Variants of a minibinder against a Nocardia DUF4262 protein

The target is a DUF4262 domain-containing protein from Nocardia.

Target sequence: MNTSDCMCVVCHDYGDRADMHPGDQKLVDNVGEFGWGVLSIPASDTSGPWAFTVGLWHSFRVPEVALFGISPENAMAMLNLVGGQVAAGARLHVDQRIDGVLPADYQMTLRPITEPWRRPFFGTAIRYYRATVEWPVLQCVWPDRSHRFPGEPGFSPELEQKQPRLELTPDEHPQDGWTAYREEWVEWAEGQR

Starting binder sequence: MEQKLRDLITELFELVMYDDDVSEEKKQKEKRILQQITDIINNYPELQKPPYIQFLQILQQLV

Co-folded model of the target and the binder:
């Protein structure tokens, strides 16, 4: 494996392995044992839930994947199915359709995530990859009953806020719980300086 | 039997994910379909495999 392309805490010794928080240590162990781990964040008063993989880039040079608007337990199961496809040789690309995760004829698609959304949603991945080297991540987007995705003509209006449209910048994004969560994170982060 | 299993999984998933009805009748329908899926997987060893095992686990959390 070419470690010059991955600066994560496994590929590079930053001198703090003994002092890692237990959750970060468990992630390192899961990546070593299974090839990736999954982090899940439950819904709050502000936003819906989300989950994402950490380790697919390290292990397979495949983008990490994030899933929004699905309960933590279900999102973890779905992302583990995607991880299993990657371990079996699948590659992941923008606009790809993903079978075998949602039942029957339902597919997911992969969309890009613009930079301003990364720090608010993917802190564990940033700690793992040490954010000094960009690591790729795509959003797994799930469809409405008519097999349309957010932003497509005819997409179900009642589902529009269930998932963010992270291919849009925050300024382009409709104001909803996802933009409010990002603003809360920014305010928190500015207070930590 | 595999097609019946696929049809039941699709029906339950759509009912849980896209139907906003909160009535007791809908909840009982969800439970009946989940039981049918469980019975098929338990009684047909050739169907105790991916993706059906994973879909059952997901659906059990939703219902």
């Amino acid at each position: 494996m070419n470690t010059s392309d991955c600066m994560c805490v496994v590929c590079h010794d930053y001198g703090d392995r003994a002092d890692m928080h237990p959750g970060d240590q468990k992630l390192v162990d899961n990546v070593g044992e299974f090839g990736w781990g999954v982090l899940s964040i439950p819904a709050s008063d502000t936003s819906g839930p989300w989950a994402f993989t950490v380790g697919l880039w390290h292990s397979f040079r495949v983008p990490e994947v994030a899933l929004f608007g699905i309960s933590p337990e279900n999102a973890m199961a779905m992302l583990n199915l995607v991880g299993g496809q990657v371990a079996a040789g699948a590659r992941l690309h923008v606009d790809q359709r993903i079978d075998g995760v949602l039942p029957a004829d339902y597919q997911m698609t992969l969309r890009p995530i613009t930079e301003p959304w990364r720090r608010p949603f993917f802190g564990t991945a940033i700690r793992y990859y040490r954010a000094t080297v960009e690591w790729p991540v795509l959003q797994c987007v799930w469809p409405d009953r008519s097999h349309r995705f957010p932003g497509e003509p005819g997409f179900s209006p009642e589902l529009e806020q269930k998932q963010p449209r992270l291919e849009l910048t925050p300024d382009e994004h409709p104001q909803d719980g996802w933009t409010a969560y990002r603003e809360e994170w920014v305010e928190w982060a500015e207070g930590q300086r | 039997m595999e097609q019946k299993l696929r049809d039941l999984i699709t029906e339950l998933f759509e009912l849980v994910m896209y139907d906003d009805d909160v009535s007791e009748e809908k909840k009982q329908k969800e439970k009946r379909i989940l039981q049918q899926i469980t019975d098929i997987i338990n009684n047909y060893p050739e169907l105790q495999k991916p993706p059906y095992i994973q879909f059952l686990q997901i659906l059990q959390q939703l219902v």

Every structure and every shift in binding described here is computed, not measured.

Can you tell whether P51K, in the binder's third helix, damages the interface? No, binding is predicted to hold. Neither proline nor lysine keeps a steady contact with the target here, which probably explains why such different side chains fare alike. The starting design remains the current lead.

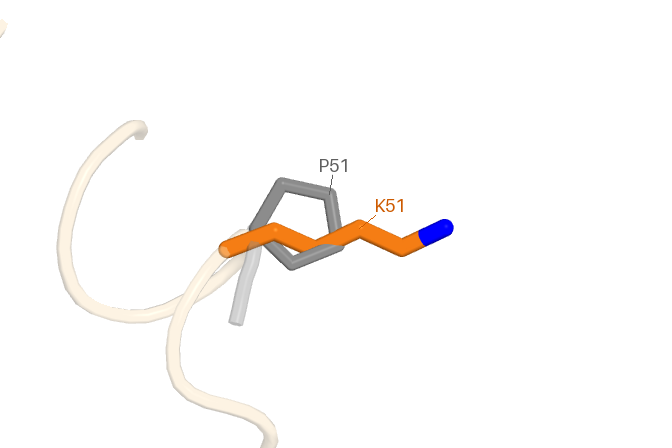
P51K, with no target residue near enough to draw; close-ups show the old side chain in gray, the new one in orange and target residues in blue. Each close-up shows one of several predicted models, with close polar atoms joined by dashes; the discussion ignores those that don't recur across predictions.

True or false: E14H, in the first helix, would cost the binder some of its binding. False; predicted binding is retained. Histidine keeps the hydrogen bond to target Tyr106 and rests against target Arg145, but gives up the glutamate's salt bridge and backbone hydrogen bond with that arginine. Packing on Tyr106 is also lost, both here and from binder Tyr18. Gains and losses may roughly cancel, and the change is not kept.

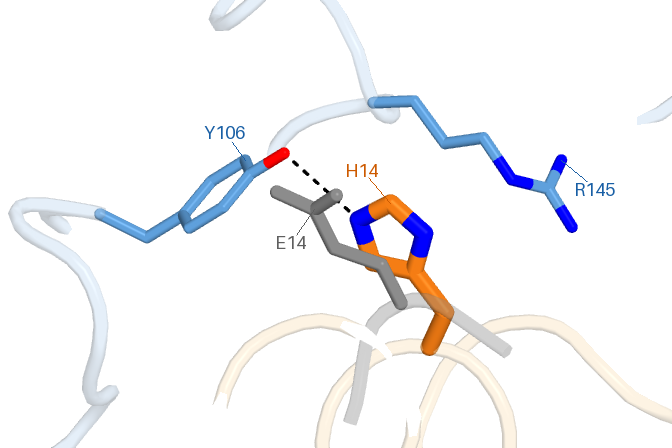
E14H beside target Tyr106 and Arg145.

Does L59F, in the third helix, hurt the binder's binding? No, modelled binding is essentially unchanged. Neither side chain engages the target consistently, so the larger ring seems to add no useful surface. The current lead stays as it is.

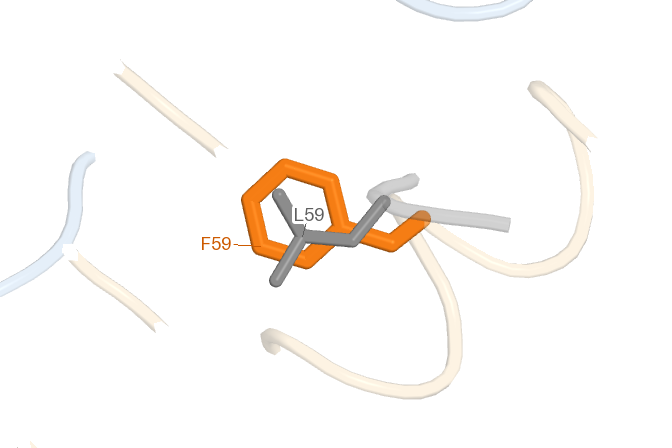
L59F, with no target residue close enough to be shown.

How does Q61L, near the end of the third helix, alter the way the binder recognises the target? Predicted recognition improves. The glutamine only grazes target Glu73 and Asn74, whereas leucine settles against Leu81 in a target helix. Binder Leu62 also gains a contact with target Met78. A nonpolar side chain probably suits this greasy helix face better than an amide does. This mutant becomes the current lead.

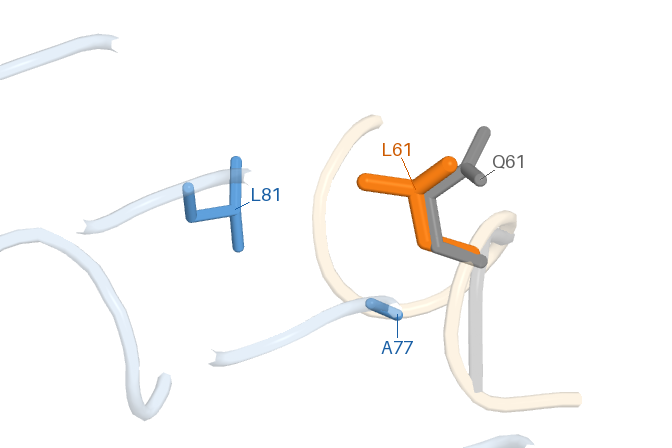
Q61L beside target Ala77 and Leu81.

With Leu61 in place, does the E14H mutant retain, exceed or fall short of the current lead's binding? It is predicted to exceed it by a wide margin. In this background, binder Glu14 touches and hydrogen-bonds to target Tyr106 but has no salt bridge to target Arg145. Histidine preserves both Tyr106 interactions and adds packing against Arg145, although binder Tyr18 loses touch with target Tyr106, and binder Ile58 with target Leu81. The same change may pay off now because there is no salt bridge to sacrifice. The current lead becomes E14H+Q61L.

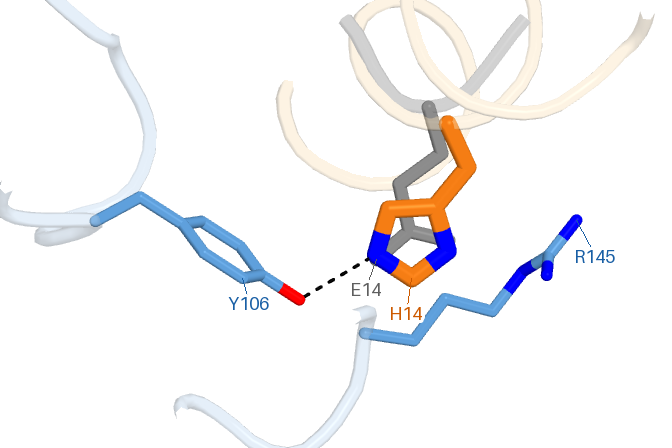
E14H in the Leu61 background, with target Tyr106 and Arg145.

True or false: with H14D+L62F, the binder no longer binds as well as the current lead. True; it is predicted to bind far less well. The changes replace His14, which contacts target Tyr106 and Arg145, and third-helix Leu62, which lies against target Asn74 and Met78. The mutant cannot be placed reliably on the target, so its contacts are unknown. Aspartate may be too short or phenylalanine too bulky, but their effects cannot be separated. Neither is kept.

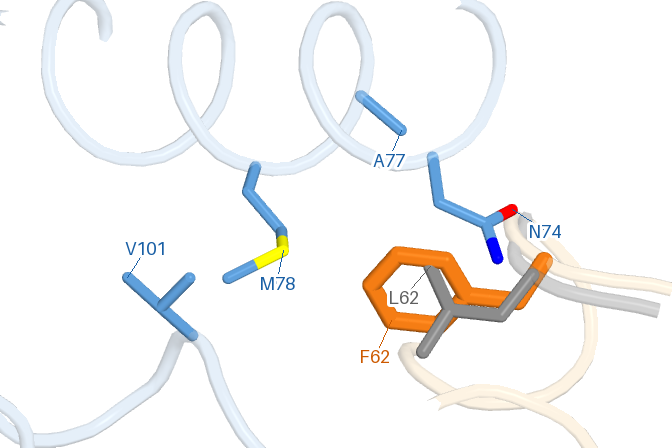
The L62F change of this pair, with target Asn74, Ala77, Met78 and Val101.

Would you say that Y18W, in the binder's first helix, damages the interface? Yes, predicted binding suffers severely. Tyr18 nestles among target Trp142, Pro143, Asp144, Arg145 and Leu159, and hydrogen-bonds to the backbone of Pro143 and Asp144. With tryptophan, no dependable bound arrangement emerges. Its larger ring system lacks the hydroxyl and probably cannot reproduce that fit. Tyr18 stays.

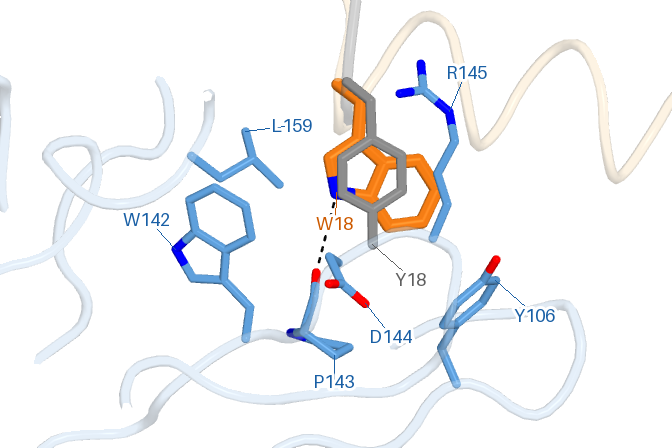
Y18W among target Tyr106, Trp142, Pro143, Asp144, Arg145 and Leu159.

True or false: M17W+Y18N would cost the binder some of its binding. True, and the computed loss is large. In the first helix, Met17 reaches a hydrophobic patch of target Ile70, Met78, Leu102 and Trp142, while Tyr18 holds the target loop from Trp142 to Arg145. How the mutant sits is uncertain. Crowding at position 17, loss of the ring at 18, or both could be responsible. The pair is dropped.

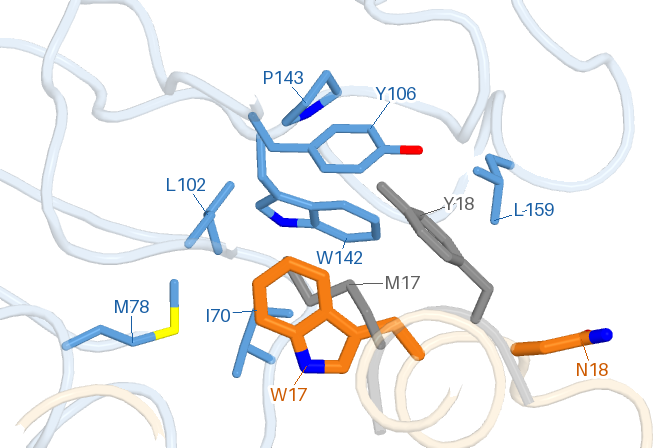
M17W+Y18N with target Ile70, Met78, Leu102, Tyr106, Trp142, Pro143 and Leu159.

Does L61K hurt the binder's binding? Yes, it is predicted to hurt badly. Leucine sits against target Leu81, whereas lysine merely brushes that residue and target Asn74 and Ala77. Binder Met17 also loses contact with target Leu102. Leucine outperforms both glutamine and lysine here, suggesting that the site prefers a nonpolar side chain. Leu61 is retained.

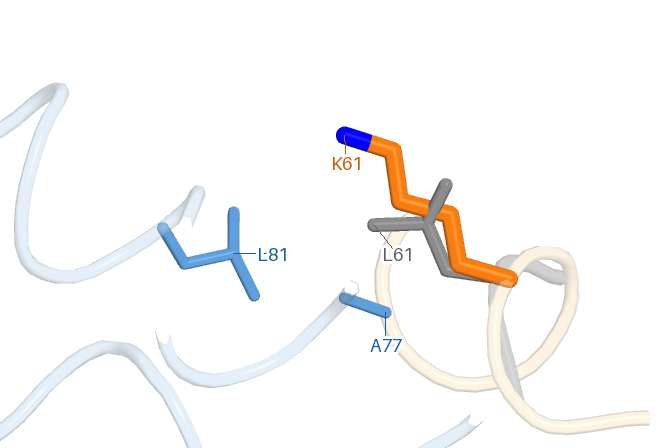
L61K beside target Ala77 and Leu81.

How does F55I+I58W, in the third helix, alter the binder's recognition of the target? Modelled recognition worsens sharply. In the current lead these residues follow one target loop, Phe55 along Pro103, Ala104 and Asp105, and Ile58 along Gly100, Val101 and Pro103. The mutant yields no trustworthy complex. Moving bulk from one position to the other may spoil the match to the loop, though neither change can be blamed alone. Both are discarded.

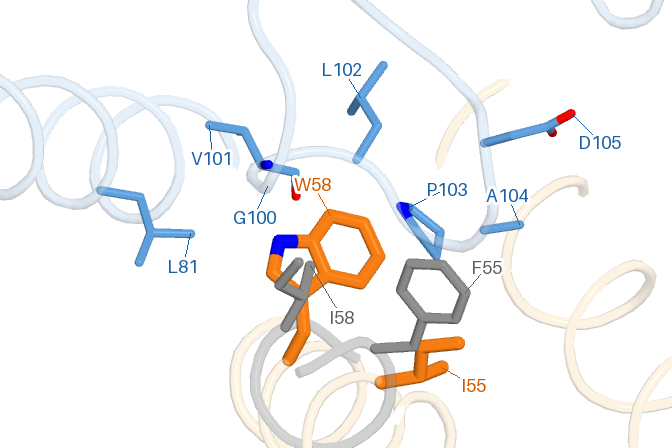
F55I+I58W with target Leu81 and the loop from Gly100 to Asp105.

Does D20T, in the loop after the binder's first helix, retain, exceed or fall short of the current lead's binding? It falls far short in the prediction. Asp20 forms a salt bridge with target Lys162, which the neutral threonine hardly reaches. Binder Met17 also parts from target Met78 and Leu102. Loss of the charge pair is the simplest explanation, and Asp20 stays.

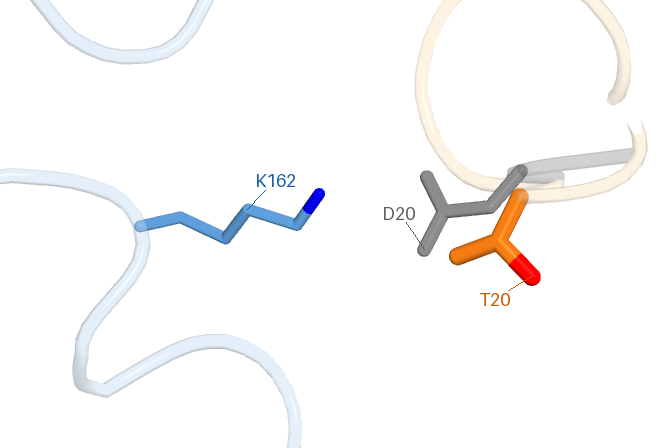
D20T beside target Lys162.

True or false: with I9M, in the first helix, the binder no longer binds as well as the current lead. True; expected binding is much weaker. Ile9 rests on target Ala104, but methionine finds no lasting contact. Binder Met17 loses target Met78 and Leu102, and binder Ile58 loses target Pro103. The compact, branched isoleucine may help seat both helices in a way that flexible methionine cannot. The change is not carried forward.

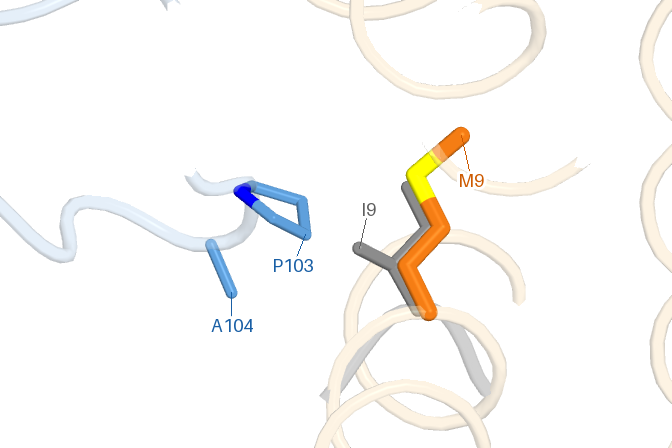
I9M beside target Pro103 and Ala104.

Can you tell whether I9F+H14D damages the interface? Yes, predicted binding suffers greatly. The pair replaces the binder's isoleucine at target Ala104 and its histidine at target Tyr106 and Arg145, and the resulting complex is too uncertain to read. Both mutants containing Asp14 fare badly, which casts suspicion on it, but each carries a second change that could account for the loss. The current lead is unaltered.

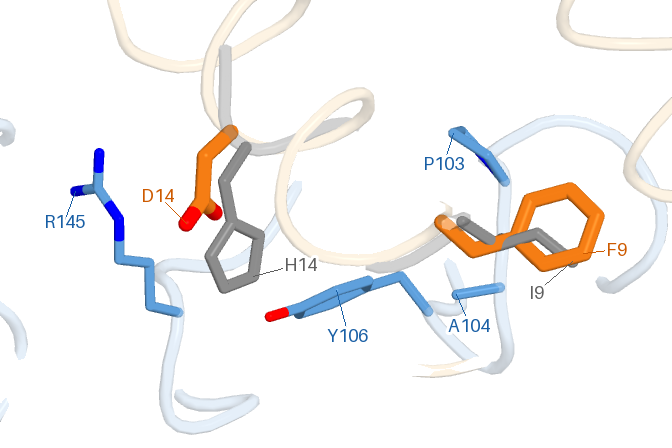
I9F+H14D with target Pro103, Ala104, Tyr106 and Arg145.

True or false: F55Y would cost the binder some of its binding. False; it is predicted to gain binding. Tyrosine keeps the ring's packing against target Pro103 and Ala104. Where phenylalanine simply touches target Asp105, tyrosine hydrogen-bonds to both its side chain and its backbone. The added hydroxyl probably helps by satisfying polar groups on this loop. The current lead becomes E14H+F55Y+Q61L.

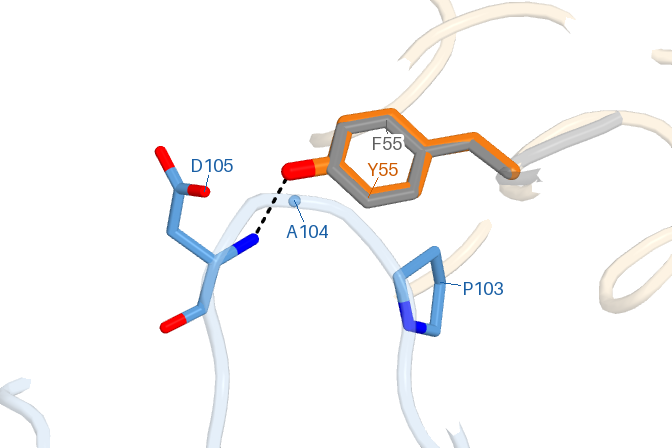
F55Y beside target Pro103, Ala104 and Asp105.

Does M17Q+Y55D hurt the binder's binding? No, it is predicted to help. Binder Gln17 keeps the contact with target Trp142 but gives up methionine's contacts with Ile70, Met78 and Leu102. Binder Asp55 still lies against target Pro103, and trades the hydrogen bonds to target Asp105 for one to the backbone of Ala104. That bond may contribute, but the sparser contacts do not readily explain the gain, and neither change is tested alone. Both are carried forward.

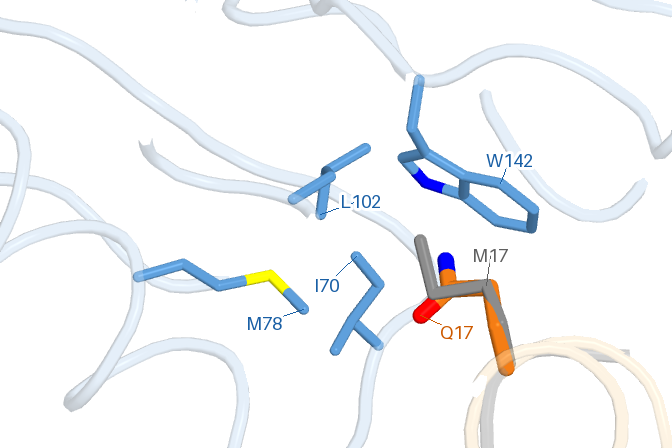
The M17Q change of this pair, with target Ile70, Met78, Leu102 and Trp142.

The best design of the series is E14H+M17Q+F55D+Q61L relative to the start. Its interface is modelled with confidence, and its predicted binding is far better than that of the starting binder.

Its sequence: MEQKLRDLITELFHLVQYDDDVSEEKKQKEKRILQQITDIINNYPELQKPPYIQDLQILQLLV

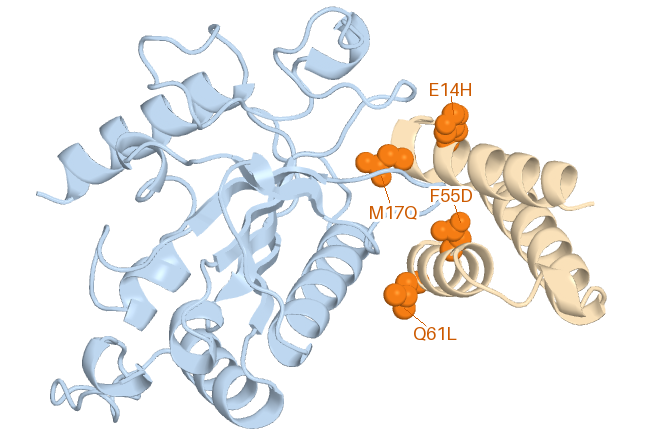
The whole final complex, with the target in pale blue, the binder in pale orange and the side chains that differ from the start as orange spheres.

The predictions favor a binder whose first helix fits closely against the target's loops. That means isoleucine at binder position 9 against target Ala104, histidine at 14 against target Tyr106 and Arg145, and tyrosine at 18 hydrogen-bonded to the backbone of target Pro143 and Asp144. Histidine's advantage appears only once Leu61 is present. Just beyond the helix, an aspartate at 20 pairs with target Lys162. Binder Phe13 covers target Leu102, Pro103 and Tyr106, although no mutant tests it.

On the binder's third helix, the predictions favor nonpolar leucine at 61 against target Leu81, and a side chain at 55 that touches target Pro103 while hydrogen-bonding to the nearby backbone. Tyrosine does this, as does aspartate alongside Gln17. The best design also keeps binder Ile58 on the target loop from Gly100 to Pro103, and binder Leu62 on target Asn74 and Met78.

The changes to avoid, by these predictions, are methionine at binder position 9, tryptophan at 18, threonine at 20 and lysine at 61. Larger aromatic residues at 9, 17, 58 and 62, aspartate at 14, asparagine at 18 and isoleucine at 55 also call for caution, although each fares poorly only as part of a pair and is never tried alone.